# Design review of a minibinder against UDP-glucose 4-epimerase

Target, UDP-glucose 4-epimerase: MAYTRVDITENAEKALKELKLKHGSVIFHLSGGCCDGSSPMLLPKEDFYLDESDIFMGEIGGVKFYMNEAQFEYWKHTHLTIDITEGRGSSFSLEIPEGYRFVVKSRLLTKEEEHHFNK

Starting binder: HPETPEERKKRKRRRRMRMVLKRMRKLKPKMRKLRRKLERMAGPEIVRQILEEGDEYDLSGFSPEFLAILREYRRASNEYMQLKDYYNRLKKKQ

This is the structural model for those sequences.
Amino acid sequence: MAYTRVDITENAEKALKELKLKHGSVIFHLSGGCCDGSSPMLLPKEDFYLDESDIFMGEIGGVKFYMNEAQFEYWKHTHLTIDITEGRGSSFSLEIPEGYRFVVKSRLLTKEEEHHFNK
Amino acid sequence: HPETPEERKKRKRRRRMRMVLKRMRKLKPKMRKLRRKLERMAGPEIVRQILEEGDEYDLSGFSPEFLAILREYRRASNEYMQLKDYYNRLKKKQ
Repeated sequence: MAYTRVDITENAEKALKELKLKHGSVIFHLSGGCCDGSSPMLLPKEDFYLDESDIFMGEIGGVKFYMNEAQFEYWKHTHLTIDITEGRGSSFSLEIPEGYRFVVKSRLLTKEEEHHFNK
Repeated sequence: HPETPEERKKRKRRRRMRMVLKRMRKLKPKMRKLRRKLERMAGPEIVRQILEEGDEYDLSGFSPEFLAILREYRRASNEYMQLKDYYNRLKKKQ
């Protein structure tokens, strides 16, 4: 059985496909502070310098997903699912002008997942 | 003479950097206003502890109004930190 750390819902993947057609190469990056209120940004890949503090979480819909070390400390025992919701935002994430925003749904890792990712 | 593709990329990146800074400058006073509201409701020491401890602080017993303001503060603070990170990454690509 293949283990994933991050997944995407069908609705979010449909939106991501359209955004990739419009904007070309993109990445997801989750940064910011702790706790509730964090959401990933979808950004043009050409704008984004990745460094040693960025942790690769996986690939969803053909798009690489990273988070910084601070976010990883809060999420390291969870599985993330990227969904989409209607709403307003003021961030520079590429989906915002389309009238929606990506959001994170989480659950705790199972014992099998925890063993696999956190050996 | 016409702008090269590389010159166009640099101009667009500089514009995005200015727009990101402009948004960050709007977020700072909003965060300060929200923090003052929280401090009036619970005192500055309690608010400091809540913000430093994050998810580890037990929020049971706080009013729905306090929690709504705290959520708004955390959203603004998270956006600010994300934009600061994005700005630095745009700057490094320059």

Every structure and every effect on binding described here was computed, and none was measured in an experiment.

## Helices 1 and 3 at target Ser90 and Phe92

The first design changed binder Arg23 to Ala, Gln82 to Met and Leu83 to Tyr, and was predicted to bind worse than the starting binder. Ala23 lost the hydrogen bond to target Ser90, and Met82 lost those to the backbone of target Ser31 and Ser39. Nonpolar side chains cannot replace such bonds, which may explain the decline. The starting binder remained the template, the best design so far and the basis for further changes.

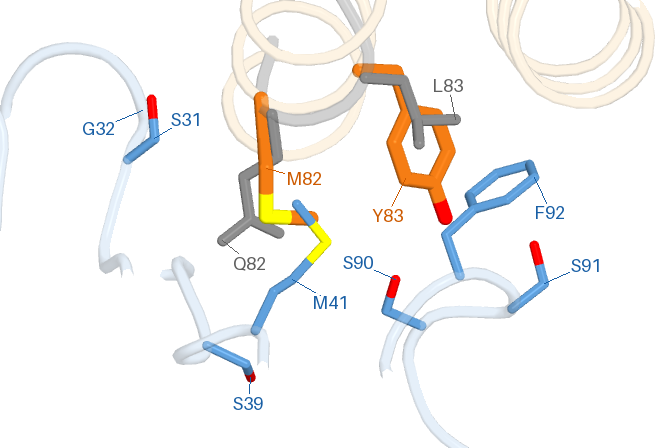
Gln82 to Met and Leu83 to Tyr near target Ser31, Met41 and Phe92, with old side chains gray, new ones orange and target residues blue. The close-ups each come from a single predicted structure, whose polar contacts are dashed; the description keeps to bonds found in a majority of the models.

According to the prediction, Leu83 to Tyr alone made the binder no better or worse at holding the target. Tyrosine kept leucine's contact with target Phe92 and added a hydrogen bond to the backbone of target Ser90. It was not adopted, but its tolerance pointed to position 23 or 82 for the preceding loss.

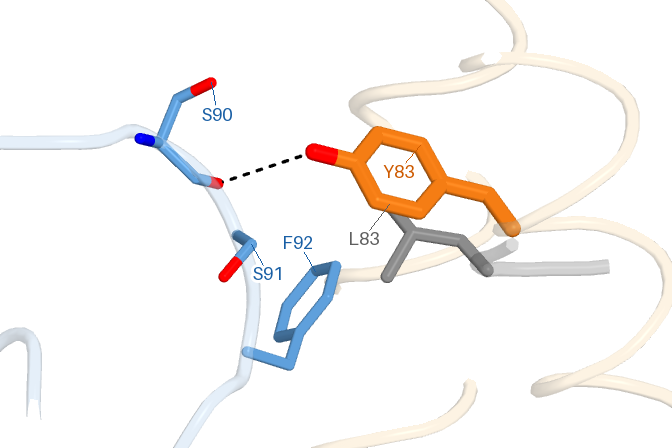
Leu83 to Tyr beside target Ser90, Ser91 and Phe92.

With Tyr86 to Lys, the binder ended up with far worse predicted binding and could not be placed reliably. The tyrosine had rested against target Leu43, Phe48 and Phe92, a hydrophobic patch probably ill suited to a charged side chain.

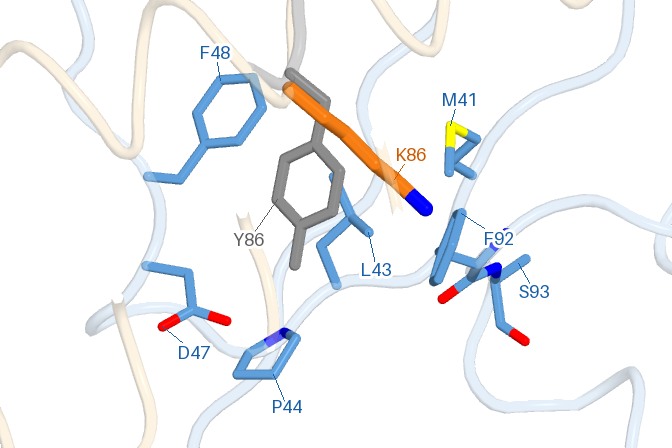
Tyr86 to Lys, overlaid on the template's pose, near target Leu43, Phe48 and Phe92.

## Along the helices, from target Ser90 to Tyr49

Next to the template, a design with Glu79 to Gln, Asp85 to Thr and Arg89 to Asn was expected to bind worse. Gln79 lost the hydrogen bond to target Ser90, and Asn89 lost the salt bridge to target Asp54. These losses may have outweighed Thr85's new bond to the backbone of target Ser31.

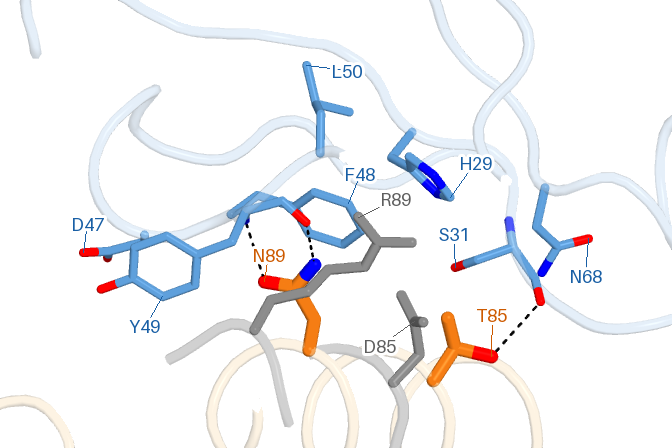
Arg89 to Asn and Asp85 to Thr near target Ser31, Phe48 and Tyr49.

Arg23 to His left the predicted hold about the same, and the template stood. Histidine still touched target Ser90 and Phe92 and bonded to the serine's backbone, apparently covering arginine's role.

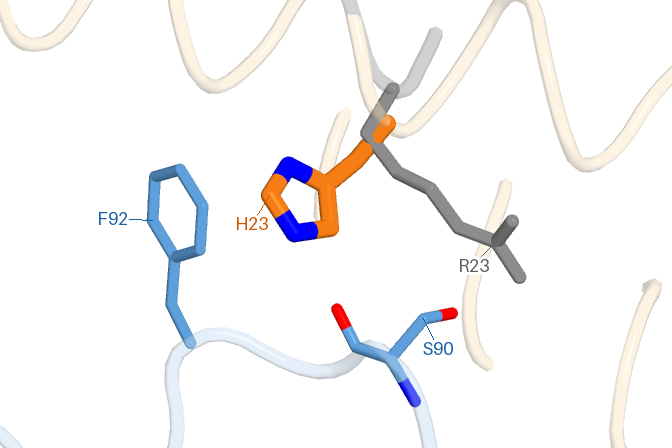
Arg23 to His beside target Ser90 and Phe92.

As for Met19 to Leu, Met81 to Asn and Lys93 to Leu, the binder ended up binding better in the model, and this became the template. Leu19 still met target Phe92, while Asn81 kept target Gly32 but lost Gly33. Leu93 lay against target Asp47, Phe48 and Tyr49, as lysine had. Leucine may suit those aromatic neighbors better, but no change was tested separately.

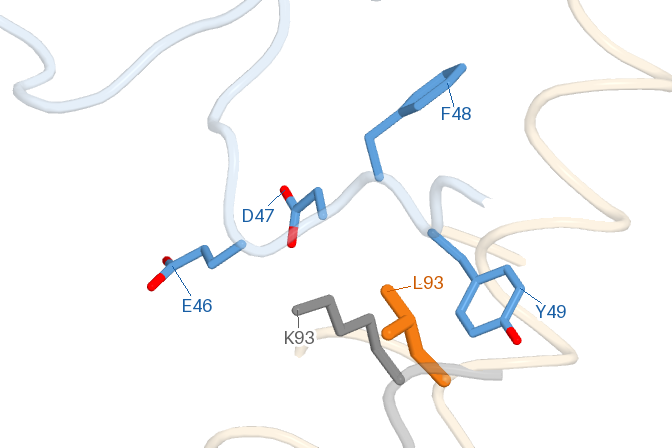
Lys93 to Leu beside target Asp47, Phe48 and Tyr49.

## Helix 3 at the target's Ser31 to Met41 segment

Compared with the new template, Asn78 to Tyr, Glu79 to Asn and Gln82 to Asn gave far worse predicted binding. Tyr78 traded a backbone hydrogen bond at target Gly37 for contacts with target Gly32 through Cys34 and Ser38. Asn79 bonded to target Ser90 instead of Ser91, and Asn82 gained bonds to target Ser31 and Gly32. A bulky ring may fit this loop poorly, though the contacts did not explain so large a drop.

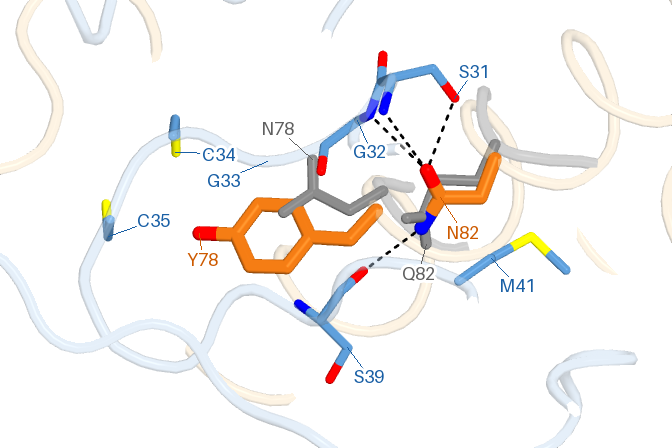
Asn78 to Tyr and Gln82 to Asn near target Ser31, Gly32, Cys34 and Met41.

In the prediction, Leu19 to Tyr, Gln82 to His and Arg89 to Tyr made the binder far worse at holding the target, leaving its placement uncertain. Gln82 had bonded to the backbone of target Ser39, Arg89 had paired with target Asp54, and Leu19 had touched target Phe92. Rigid rings may have failed to reproduce that fit.

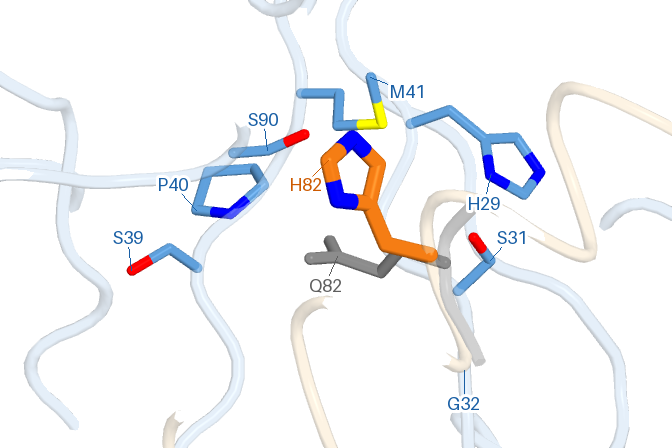
Gln82 to His, overlaid on the template's pose, near target Ser31, Ser39 and Met41.

## Helix 1 and the binder's Asp55 loop

With Lys12 to Leu and Arg16 to Lys, computed binding improved, and both changes were carried forward. Position 12 had no persistent target contact before or after, and Lys16 kept arginine's salt bridge to target Asp47 and contact with target Phe92. Binder Tyr86 newly touched target Asp47, but the contacts offered little explanation.

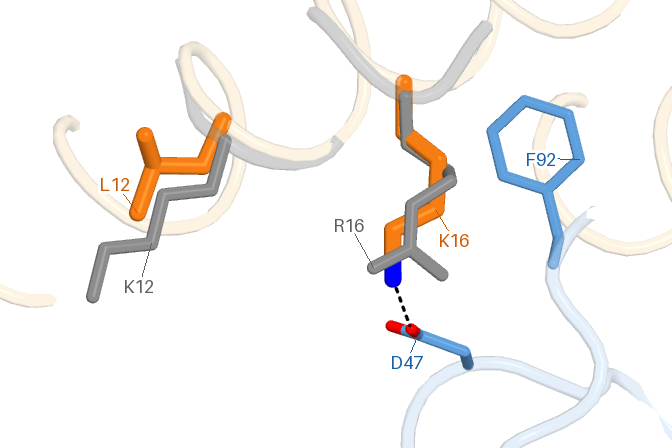
Arg16 to Lys and Lys12 to Leu, with target Asp47 and Phe92.

Against this template, a design with Lys16 to Asn, Asp55 to Tyr and Leu90 to Asn was predicted to bind far worse, and yielded no dependable complex. Lys16 and Leu90 had both met target Asp47, while Asp55 had touched target Cys35 and bonded to the backbone of target Asp36. Losing the lysine's charge or crowding that loop could each have contributed.

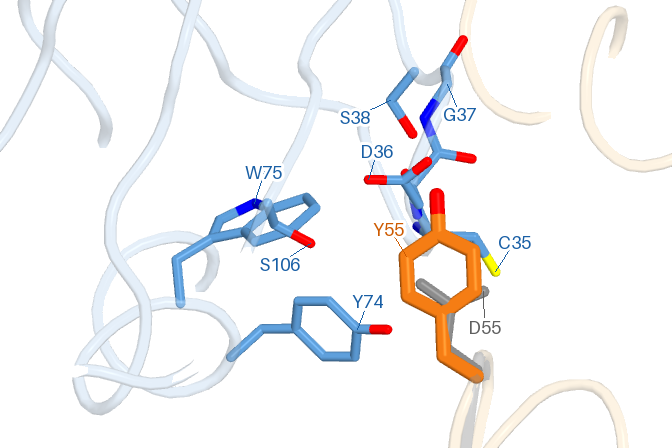
Asp55 to Tyr, overlaid on the template's pose, near target Cys35, Asp36 and Tyr74.

By the model's account, Leu19 to Gly made little difference to the binder's hold, and it was not kept. Glycine only grazed target Phe92, suggesting that leucine's fuller contact was dispensable.

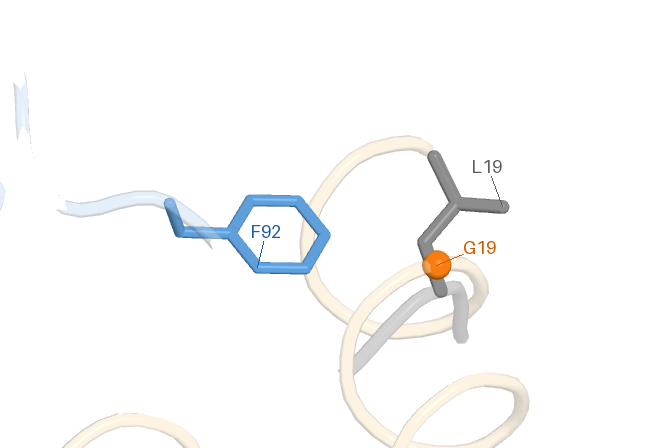
Leu19 to Gly beside target Phe92.

As for Arg23 to Glu, predicted binding ended up worse. Glutamate removed a close approach of like charges at target Arg88 and bonded to target Ser90 instead of Ser91. However, binder Lys16 lost contact with target Phe92 and binder Glu79 lost a bond to target Ser91, so the cost may have been indirect.

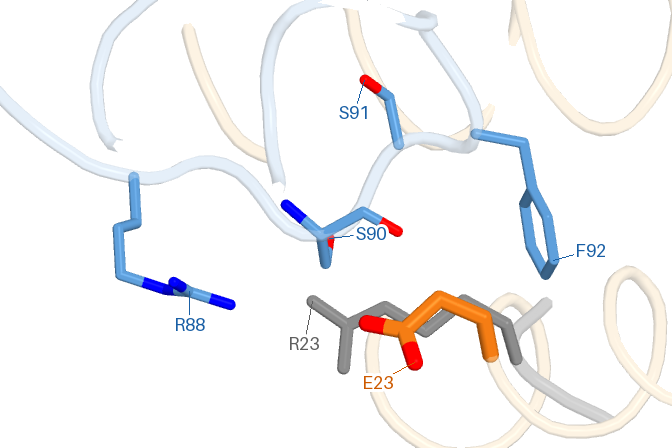
Arg23 to Glu near target Arg88, Ser90, Ser91 and Phe92.

## The faces of helix 3 and their helix 1 neighbors

Next to the template, the Asn88 to Pro design bound better in the model and replaced it. Neither residue made lasting contact with the target. Binder Tyr86 lost contact with target Asp47 and Phe92, and binder Lys92 lost a salt bridge to target Asp51. The contacts did not explain the gain, and proline usually strains a helix.

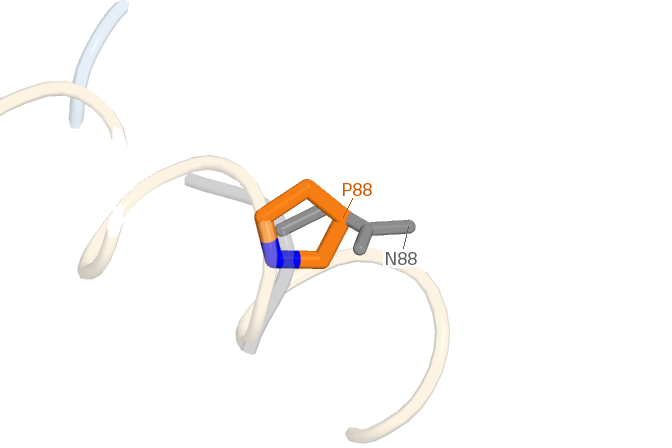
Asn88 to Pro, with no target residue close enough to be drawn.

According to the prediction, Arg74 to Met, Arg75 to Leu and Glu79 to Thr greatly weakened the binder's hold. The binder shifted: position 74 moved from target Cys34 and Cys35 to Phe92, position 75 from target Arg88 toward Met41, and position 79 from target Ser90 and Ser91 to Ser31. The original polar side chains may together have kept the helix aligned.

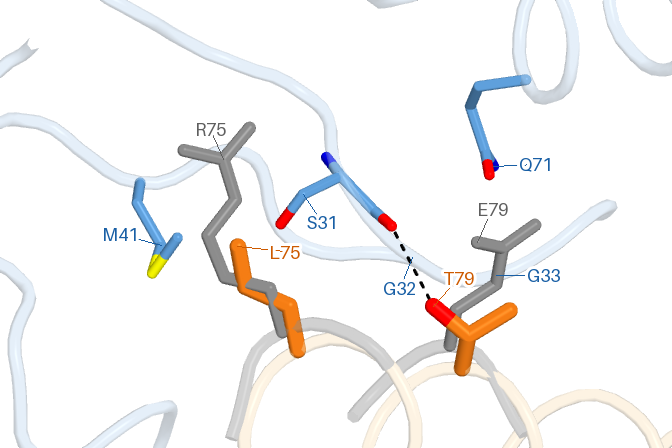
Glu79 to Thr and Arg75 to Leu near target Ser31 and Met41, with the old binder overlaid on the new pose.

With Lys16 to His, Tyr86 to Val and Leu90 to Lys, modelled binding ended up far worse, with no trustworthy arrangement. Mostly neutral histidine would likely forfeit the salt bridge to target Asp47, which Leu90 had also touched, and valine may be too short to reach target Leu43 and Phe48.

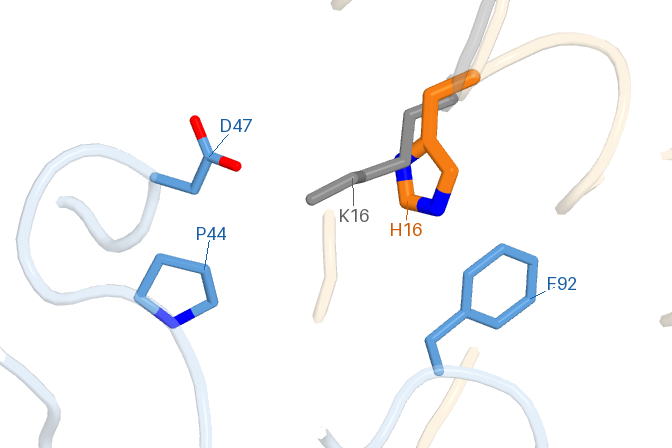
Lys16 to His, overlaid on the template's pose, near target Pro44, Asp47 and Phe92.

Relative to the template, Gln82 to Asn alone was predicted to bind far worse, and its position on the target was unresolved. Glutamine had bonded to target Ser90 and the backbone of target Ser39 and Met41. In this setting, an amide one carbon shorter may not have sustained that network.

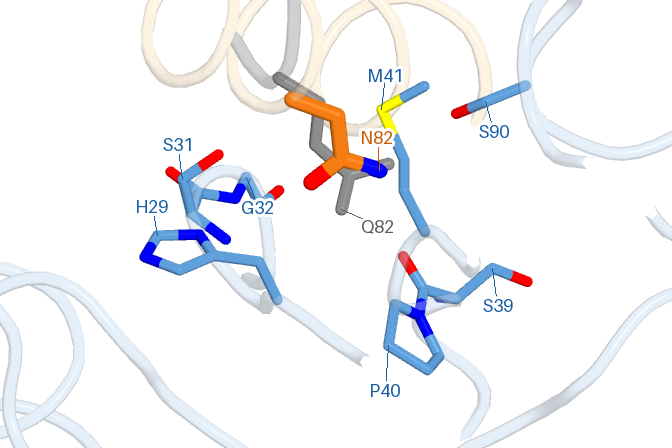
Gln82 to Asn, overlaid on the template's pose, near target Ser39, Met41 and Ser90.

Glu79 to Asp made the computed hold neither better nor worse, and was not adopted. Aspartate exchanged the bonds to target Ser91 for one to the backbone of target Ser90 and a salt bridge with target Arg101, seemingly an even trade.

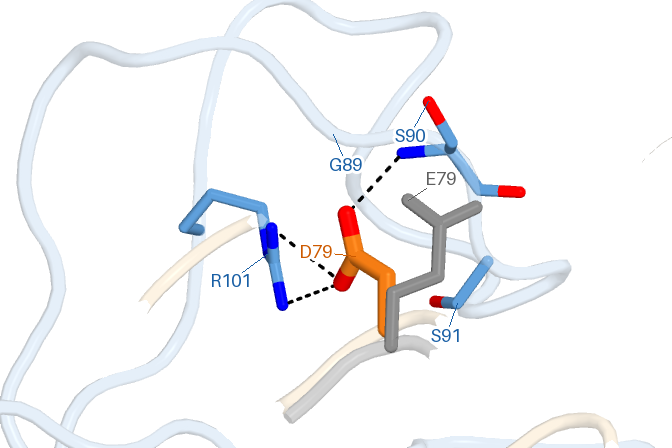
Glu79 to Asp near target Ser90, Ser91 and Arg101.

As for Arg23 to Glu, Arg75 to Met and Gln82 to Asn, predicted binding ended up better, and all three were kept. Glu23 retained contact with target Phe92. Met75 gave up a bond to the backbone of target Arg88 but removed a positive charge near target Arg101. Asn82 bonded to the backbone of target Ser31, Gly32 and Ser39. Glu23 and Asn82 had each hurt as single changes, so the benefit apparently depended on context, perhaps including reduced repulsion at position 75.

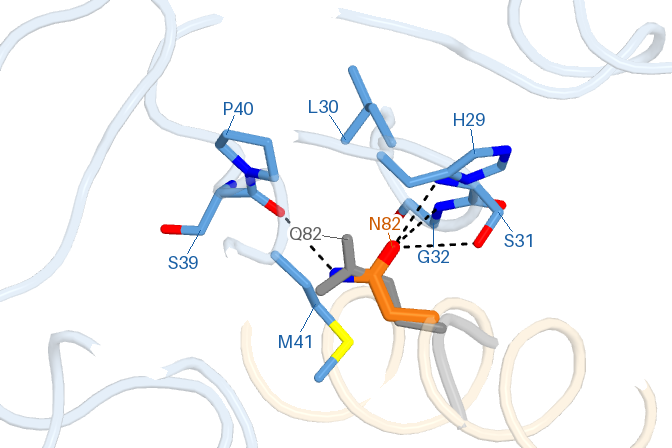
Gln82 to Asn near target Ser31, Gly32, Ser39 and Met41.

## The whole interface

That design was the best overall, with a confidently modelled interface and far better predicted binding than the start. It carried Leu12, Lys16, Leu19, Glu23, Met75, Asn81, Asn82, Pro88 and Leu93.

Final binder: HPETPEERKKRLRRRKMRLVLKEMRKLKPKMRKLRRKLERMAGPEIVRQILEEGDEYDLSGFSPEFLAILREYRMASNEYNNLKDYYPRLKKLQ

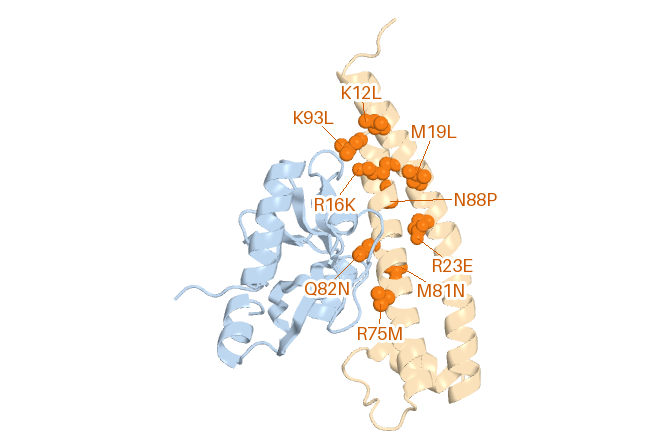
The final complex, with the target pale blue, the binder pale orange and side chains that differ from the start as orange spheres.

The predictions favored hydrophobic cover for the target's aromatic residues. Binder Tyr86 lay on target Leu43 and Phe48, binder Leu93 on target Phe48 and Tyr49, and binder Val20 and Leu83 on target Phe92. The best designs also kept positive side chains at binder positions 16 and 89, facing target Asp47 and Asp54.

At the target's glycine- and serine-rich loops, the predictions favored hydrogen-bonding side chains: asparagine at binder position 78, either acid at 79, and an amide at 82 whose better length depended on the accompanying changes. Binder position 19 tolerated glycine, and 83 tolerated tyrosine. The predictions argued against lysine at 86 and, from combined changes only, against valine there, rings at 55, 78 or 82, and removing the charge at 16 or 89.